A binder for this site on inositol-1-monophosphatase had to solve two chemical problems at once: supplying hydrogen-bond partners for the backbone of the target's strands, and covering the greasy side chains of those strands and nearby helices. Charged residues lay around the margins. All structures and outcomes here were computed, and none was tested in the laboratory.

Target sequence: MNLENLTSEVISLSKEVGAFIRFEGQNFDRNRVEYKGLHDMVSYVDKTAEEKLVKGLSKILPEAGFVTEEKTSSKKGDKYHWIIDPLDGTTNFIHGIPTFSISIALQSDEELVLGVVYEINRDECFSAWKDGGAYLNGKPISVSKAPEIEKYIIGNCFPFYEFADMEPYLNVLRELMQKCHGIRRIGSAAIDLAYVASGRFDGYFEYNLNSYDVAAGIVLVKEAGGMYLILKVVMTVLPEGKLLLPMD

Starting binder: MKMRRLTFTDPETGERIEVDVDSDGDDAPDHVRHAIEMIRAGVPGWDLSEEDVEAEDEPGALHFFLPPRAN

The binder had 71 residues, so every higher residue number belongs to the target. Its second and fourth strands paired with the target's backbone. Each variant was made from, and compared with, the template, meaning the best design so far.

## Variant 1

Proline in place of Leu62, with isoleucine in place of Arg69, underperformed the starting design badly in silico. Leu62 had rested against Pro168, Val172, Tyr207 and Leu231 and hydrogen-bonded to the backbone of Leu231, while Arg69 had only grazed Tyr152. No reliable complex emerged. Proline lacks an amide hydrogen and suits strands poorly, making it the likelier cause.

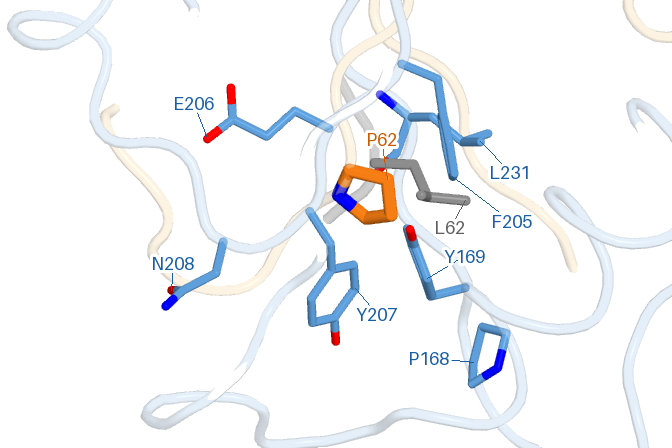
Proline in place of Leu62 near Pro168, Tyr207 and Leu231, with the old side chain gray, the new one orange and target residues blue. In every panel, a dashed line is a polar contact in that particular model; the discussion ignores those that don't recur across predictions.

## Variant 2

Glutamine in place of Phe64 and histidine in place of Pro67 underperformed by a wide margin in silico. Phe64 had lain against Val172, Phe205 and Leu231, and Pro67 against Val143, Ser144 and Asp202. The variant could not be placed with confidence, perhaps because a polar amide suited the greasy surroundings of position 64 poorly.

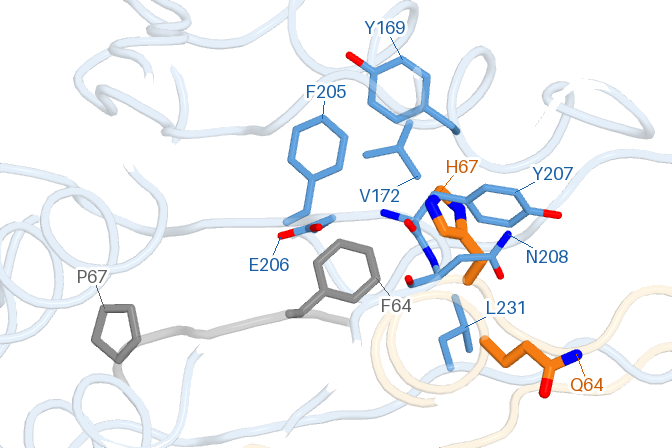
Glutamine in place of Phe64 and histidine in place of Pro67, laid onto the template's pose, with Val172, Phe205 and Leu231.

## Variant 3

With lysine in place of Phe64 and alanine in place of Phe65, the design underperformed severely in silico. Phe65 had occupied a pocket formed by Leu193, Tyr204, Leu209, Ile218, Val221 and Tyr228. Losing both rings probably stripped away much of the hydrophobic contact, and no dependable binding mode was predicted.

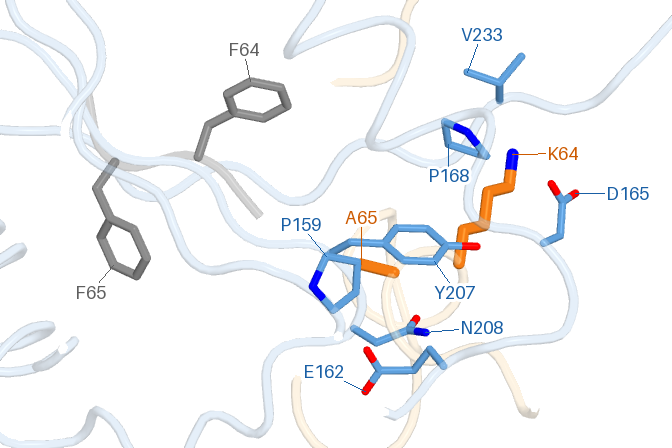
Lysine in place of Phe64 and alanine in place of Phe65, laid onto the template's pose, with Pro168, Tyr207 and Asn208.

## Variant 4

Glutamine in place of Arg16 and leucine in place of Asp22 outperformed the template in silico, and both were carried forward. Leu22 gave up a salt bridge to Lys222 but leaned on that residue and Tyr228, keeping its backbone bond to the tyrosine. The binder's Asp24 took over the salt bridge, so the design plausibly gained nonpolar contact without losing the charge pair. Gln16 lost the arginine's contacts with Val234 and only brushed Met235.

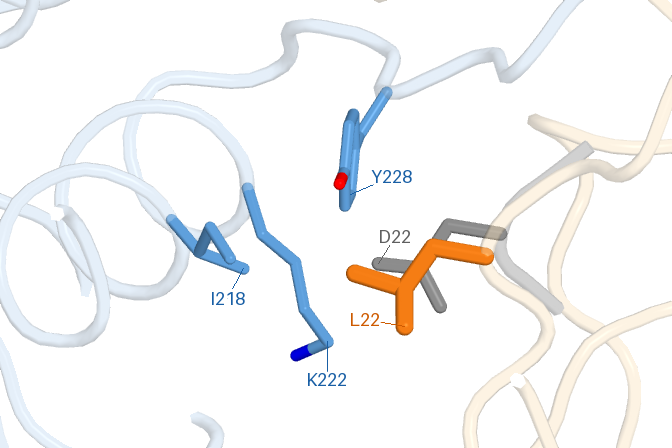
Leucine in place of Asp22 beside Ile218, Lys222 and Tyr228.

## Variant 5

Tyrosine in place of Ile39, alongside serine in place of Phe65, heavily underperformed in silico. Position 39 exchanged contact with Leu244 for Leu231. Ser65 kept the backbone bond to Tyr204 and added a hydrogen bond to the backbone of Met227, but all the ring's packing vanished. One polar bond was probably poor compensation for an emptied pocket.

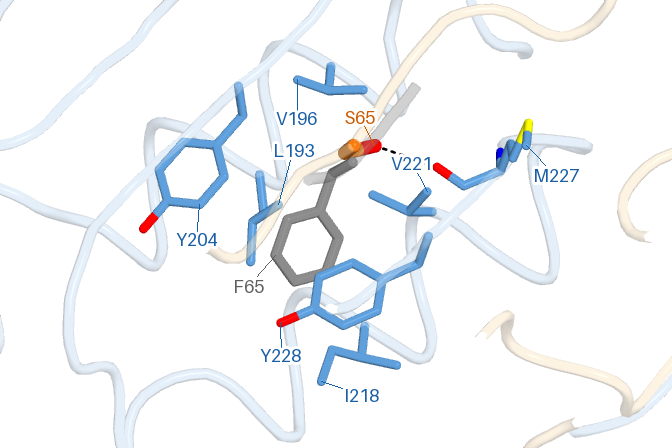
Serine in place of Phe65 among Leu193, Tyr204, Ile218, Val221, Met227 and Tyr228.

## Variant 6

Methionine in place of Ile39 and alanine in place of Gly42 outperformed in silico, giving a new template. Met39 left Leu244 and scarcely reached Leu231, and position 42 had no consistent target contact before or after. These contacts did not explain the gain. Alanine may have steadied the binder's helix, and elsewhere Ile17 and Val19 now met Leu231.

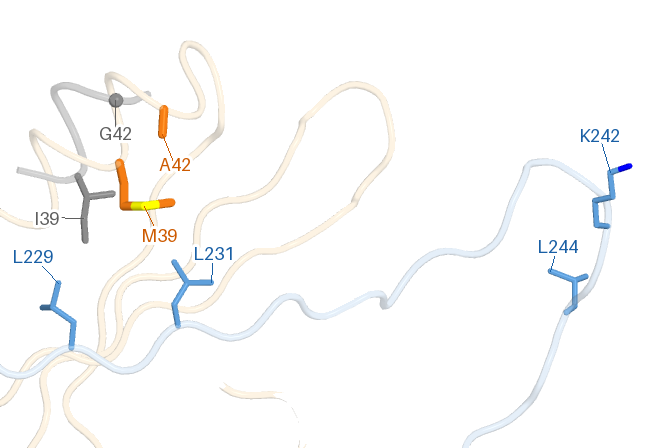
Methionine in place of Ile39 and alanine in place of Gly42, with Leu229, Leu231, Lys242 and Leu244.

## Variant 7

Aspartate in place of Leu62, with methionine in place of Leu66, underperformed drastically in silico. Leu66 had contributed a backbone bond to Met227, which methionine could in principle retain. Suspicion therefore fell on placing a carboxylate against Pro168, Val172 and Tyr207, though no trustworthy complex was available to show this.

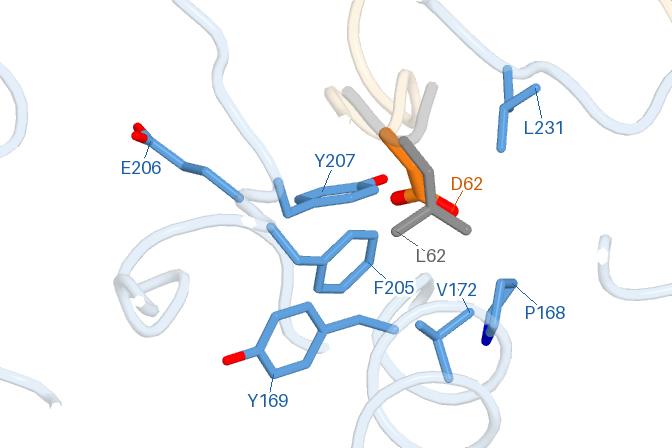
Aspartate in place of Leu62 near Pro168, Val172 and Tyr207.

## Variant 8

Methionine in place of Glu18 and phenylalanine in place of Leu62 roughly matched the template in silico and were not kept. Met18 preserved the backbone bond to Lys232 and the contact with Val234. Phe62 retained the leucine's partners and added Tyr169, while the binder's Phe64 lost Val172. Position 62 apparently had room for a larger hydrophobic group.

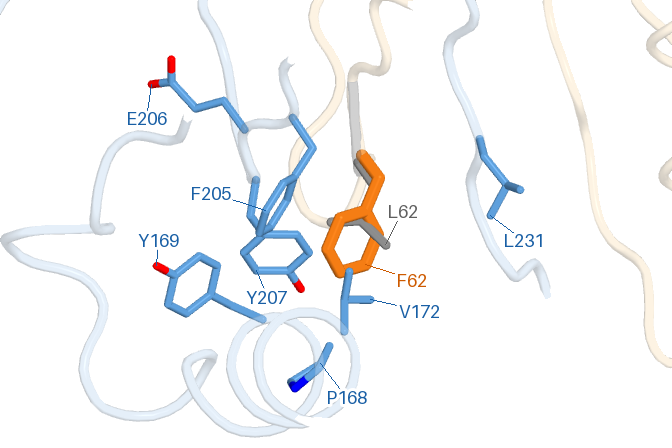
Phenylalanine in place of Leu62 near Pro168, Tyr169, Val172 and Tyr207.

## Variant 9

The design with tyrosine in place of Phe64 and isoleucine in place of Phe65 greatly underperformed in silico. Its position on the target was uncertain. Either an added hydroxyl near Val172 and Phe205 or a short, branched side chain in the Phe65 pocket could have been responsible, suggesting that shape mattered as well as hydrophobicity.

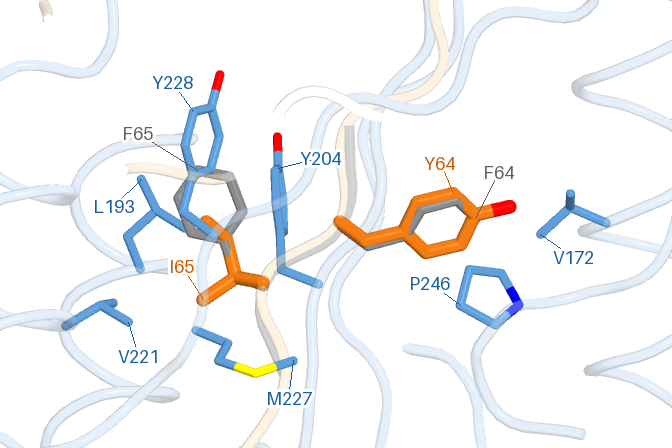
Tyrosine in place of Phe64 and isoleucine in place of Phe65, with Val172, Leu193, Tyr204 and Val221.

## Variant 10

Phenylalanine in place of His34, with tyrosine in place of Phe64, underperformed sharply in silico. His34 had touched Met227 from the binder's helix. Again no convincing complex formed, this time with Phe65 intact. That strengthened the case against a hydroxyl at position 64, although the bulkier residue at 34 could also have contributed.

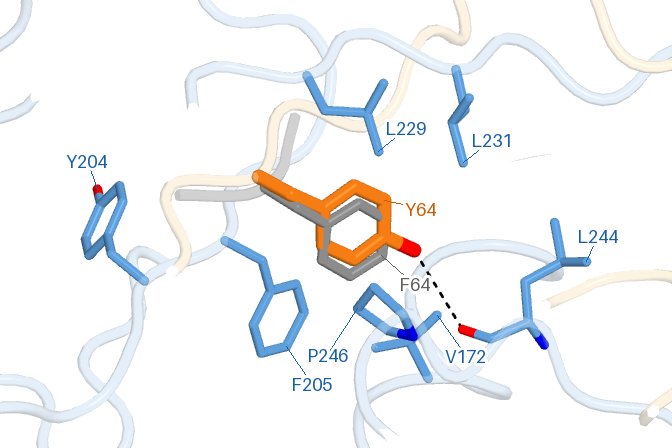
Tyrosine in place of Phe64 near Val172, Phe205, Leu229 and Leu231.

## Variant 11

Methionine in place of Glu54 and alanine in place of Phe65 underperformed by a long way in silico. Met54 replaced an unfavorable approach to the like-charged Glu110 with packing contact. Ala65 kept its backbone bond but touched only Tyr204 and Val221. The underfilled pocket probably outweighed any electrostatic relief.

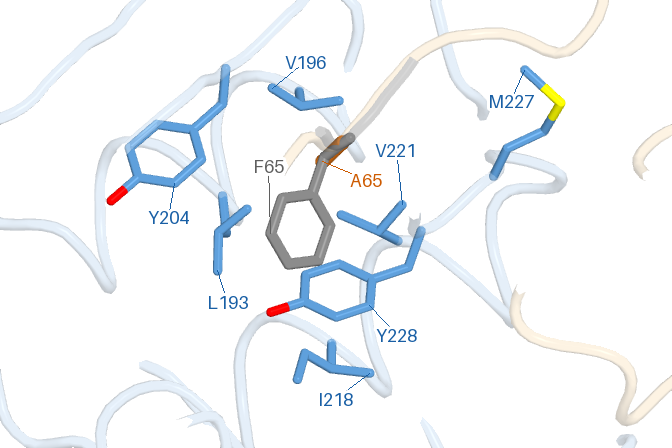
Alanine in place of Phe65 among Leu193, Tyr204, Ile218, Val221 and Tyr228.

## Variant 12

Isoleucine in place of Glu15, with asparagine in place of Pro68, underperformed in silico. Ile15 settled against Met235, which the glutamate had only skimmed. Asn68 traded the proline's packing on Met227 for a backbone bond to Gly225, and the binder's Leu66 picked up Met227. The contacts offered no clear explanation, though losing proline may have loosened the loop.

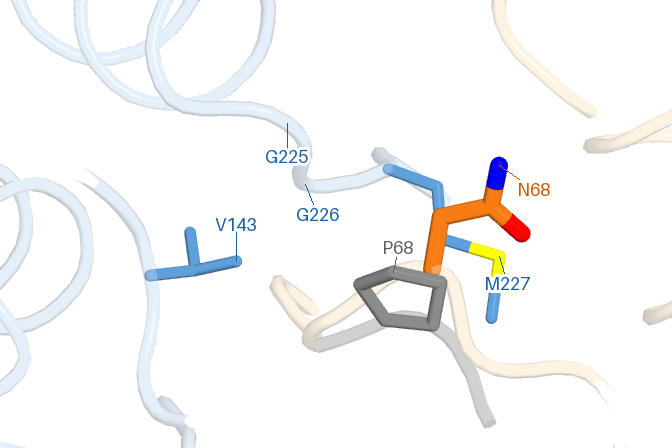
Asparagine in place of Pro68 near Val143, Gly225 and Met227.

## Variant 13

Tryptophan in place of Leu62 and tyrosine in place of Phe65 underperformed strongly in silico. Trp62 added contacts with Tyr169, Phe205 and Leu231, and Tyr65 kept all the phenylalanine's partners. More contact did not mean a better design: the hydroxyl may have been buried without a hydrogen-bond partner, or the tryptophan may have been too large.

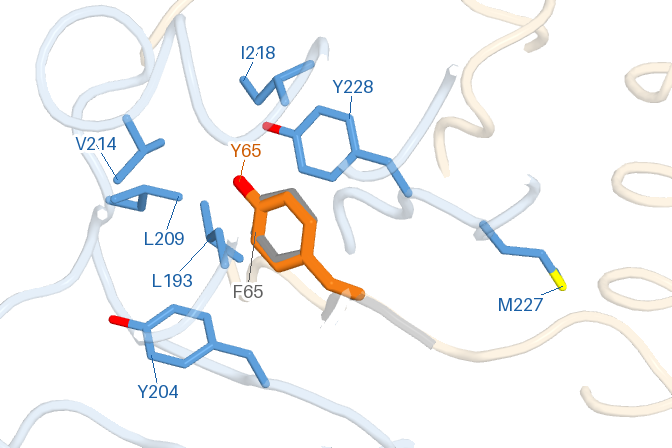
Tyrosine in place of Phe65 among Leu193, Tyr204, Leu209, Ile218 and Tyr228.

## Variant 14

With tryptophan in place of Met3 and tyrosine in place of Ala61, the binder underperformed steeply in silico. Trp3 kept the contacts with Tyr228 and Ile230. Tyr61 reached Ile230 and hydrogen-bonded to Lys232, but retained only one of two bonds to Asn208. The binder's Ile17 and Val19 lost Leu231, hinting that the added bulk disturbed the neighboring strand.

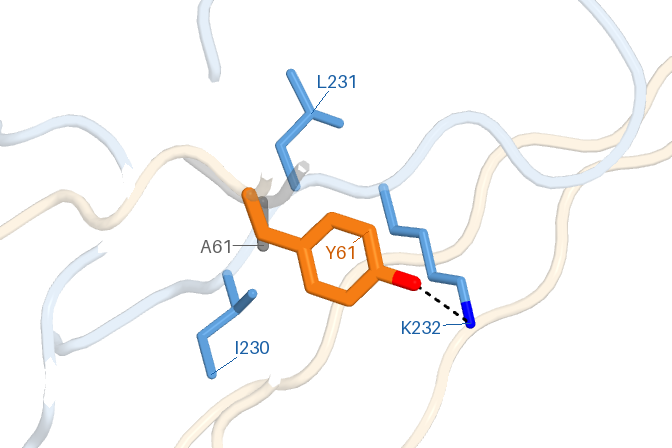
Tyrosine in place of Ala61 beside Ile230, Leu231 and Lys232.

## Variant 15

Alanine in place of Asp26 and serine in place of His34 outperformed the template in silico and were adopted. Asp26 had sat near the like-charged Asp131, whereas Ala26 made no lasting target contact. Ser34 still touched Met227, and the binder's Leu66 gained Met247. Relief of repulsion was a plausible cause, but the two edits were not separated.

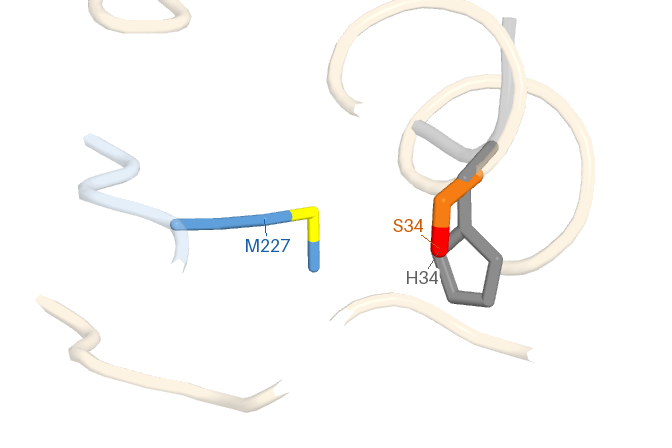
Serine in place of His34 beside Met227.

## The design and its target

Variant 15 was the best overall, far outperforming the start in silico with a confidently predicted interface. It carried Gln16, Leu22, Ala26, Ser34, Met39 and Ala42.

Final binder: MKMRRLTFTDPETGEQIEVDVLSDGADAPDHVRSAIEMMRAAVPGWDLSEEDVEAEDEPGALHFFLPPRAN

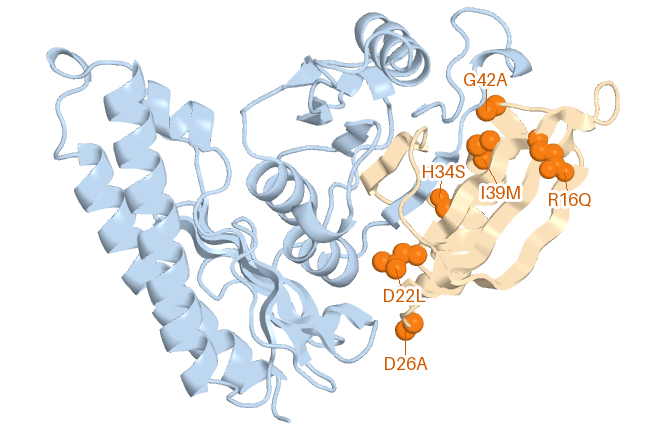
The final complex, with the target pale blue, the binder pale orange and side chains that differ from the start as orange spheres.

Because edits always came in pairs, preferences at single positions remained inferences. The predictions favored preserving backbone pairing along binder positions 18 to 22 and 61 to 66, with the fourth strand carrying the hydrophobic core of the interface. They favored phenylalanine at 65, in the pocket around Tyr204 and Ile218; phenylalanine at 64, against Val172 and Phe205; and leucine or phenylalanine at 62, against Pro168 and Tyr207. Every variant that replaced either Phe64 or Phe65 fared far worse, even with tyrosine.

Around that core, the predictions favored leucine at 22 against Tyr228, an acid at 24 to meet Lys222, and no acid at 26 near Asp131. They disfavored proline or a negative charge at 62, bulky rings at 3 and 61 together, and any exchange of the central phenylalanines for smaller, polar or charged side chains.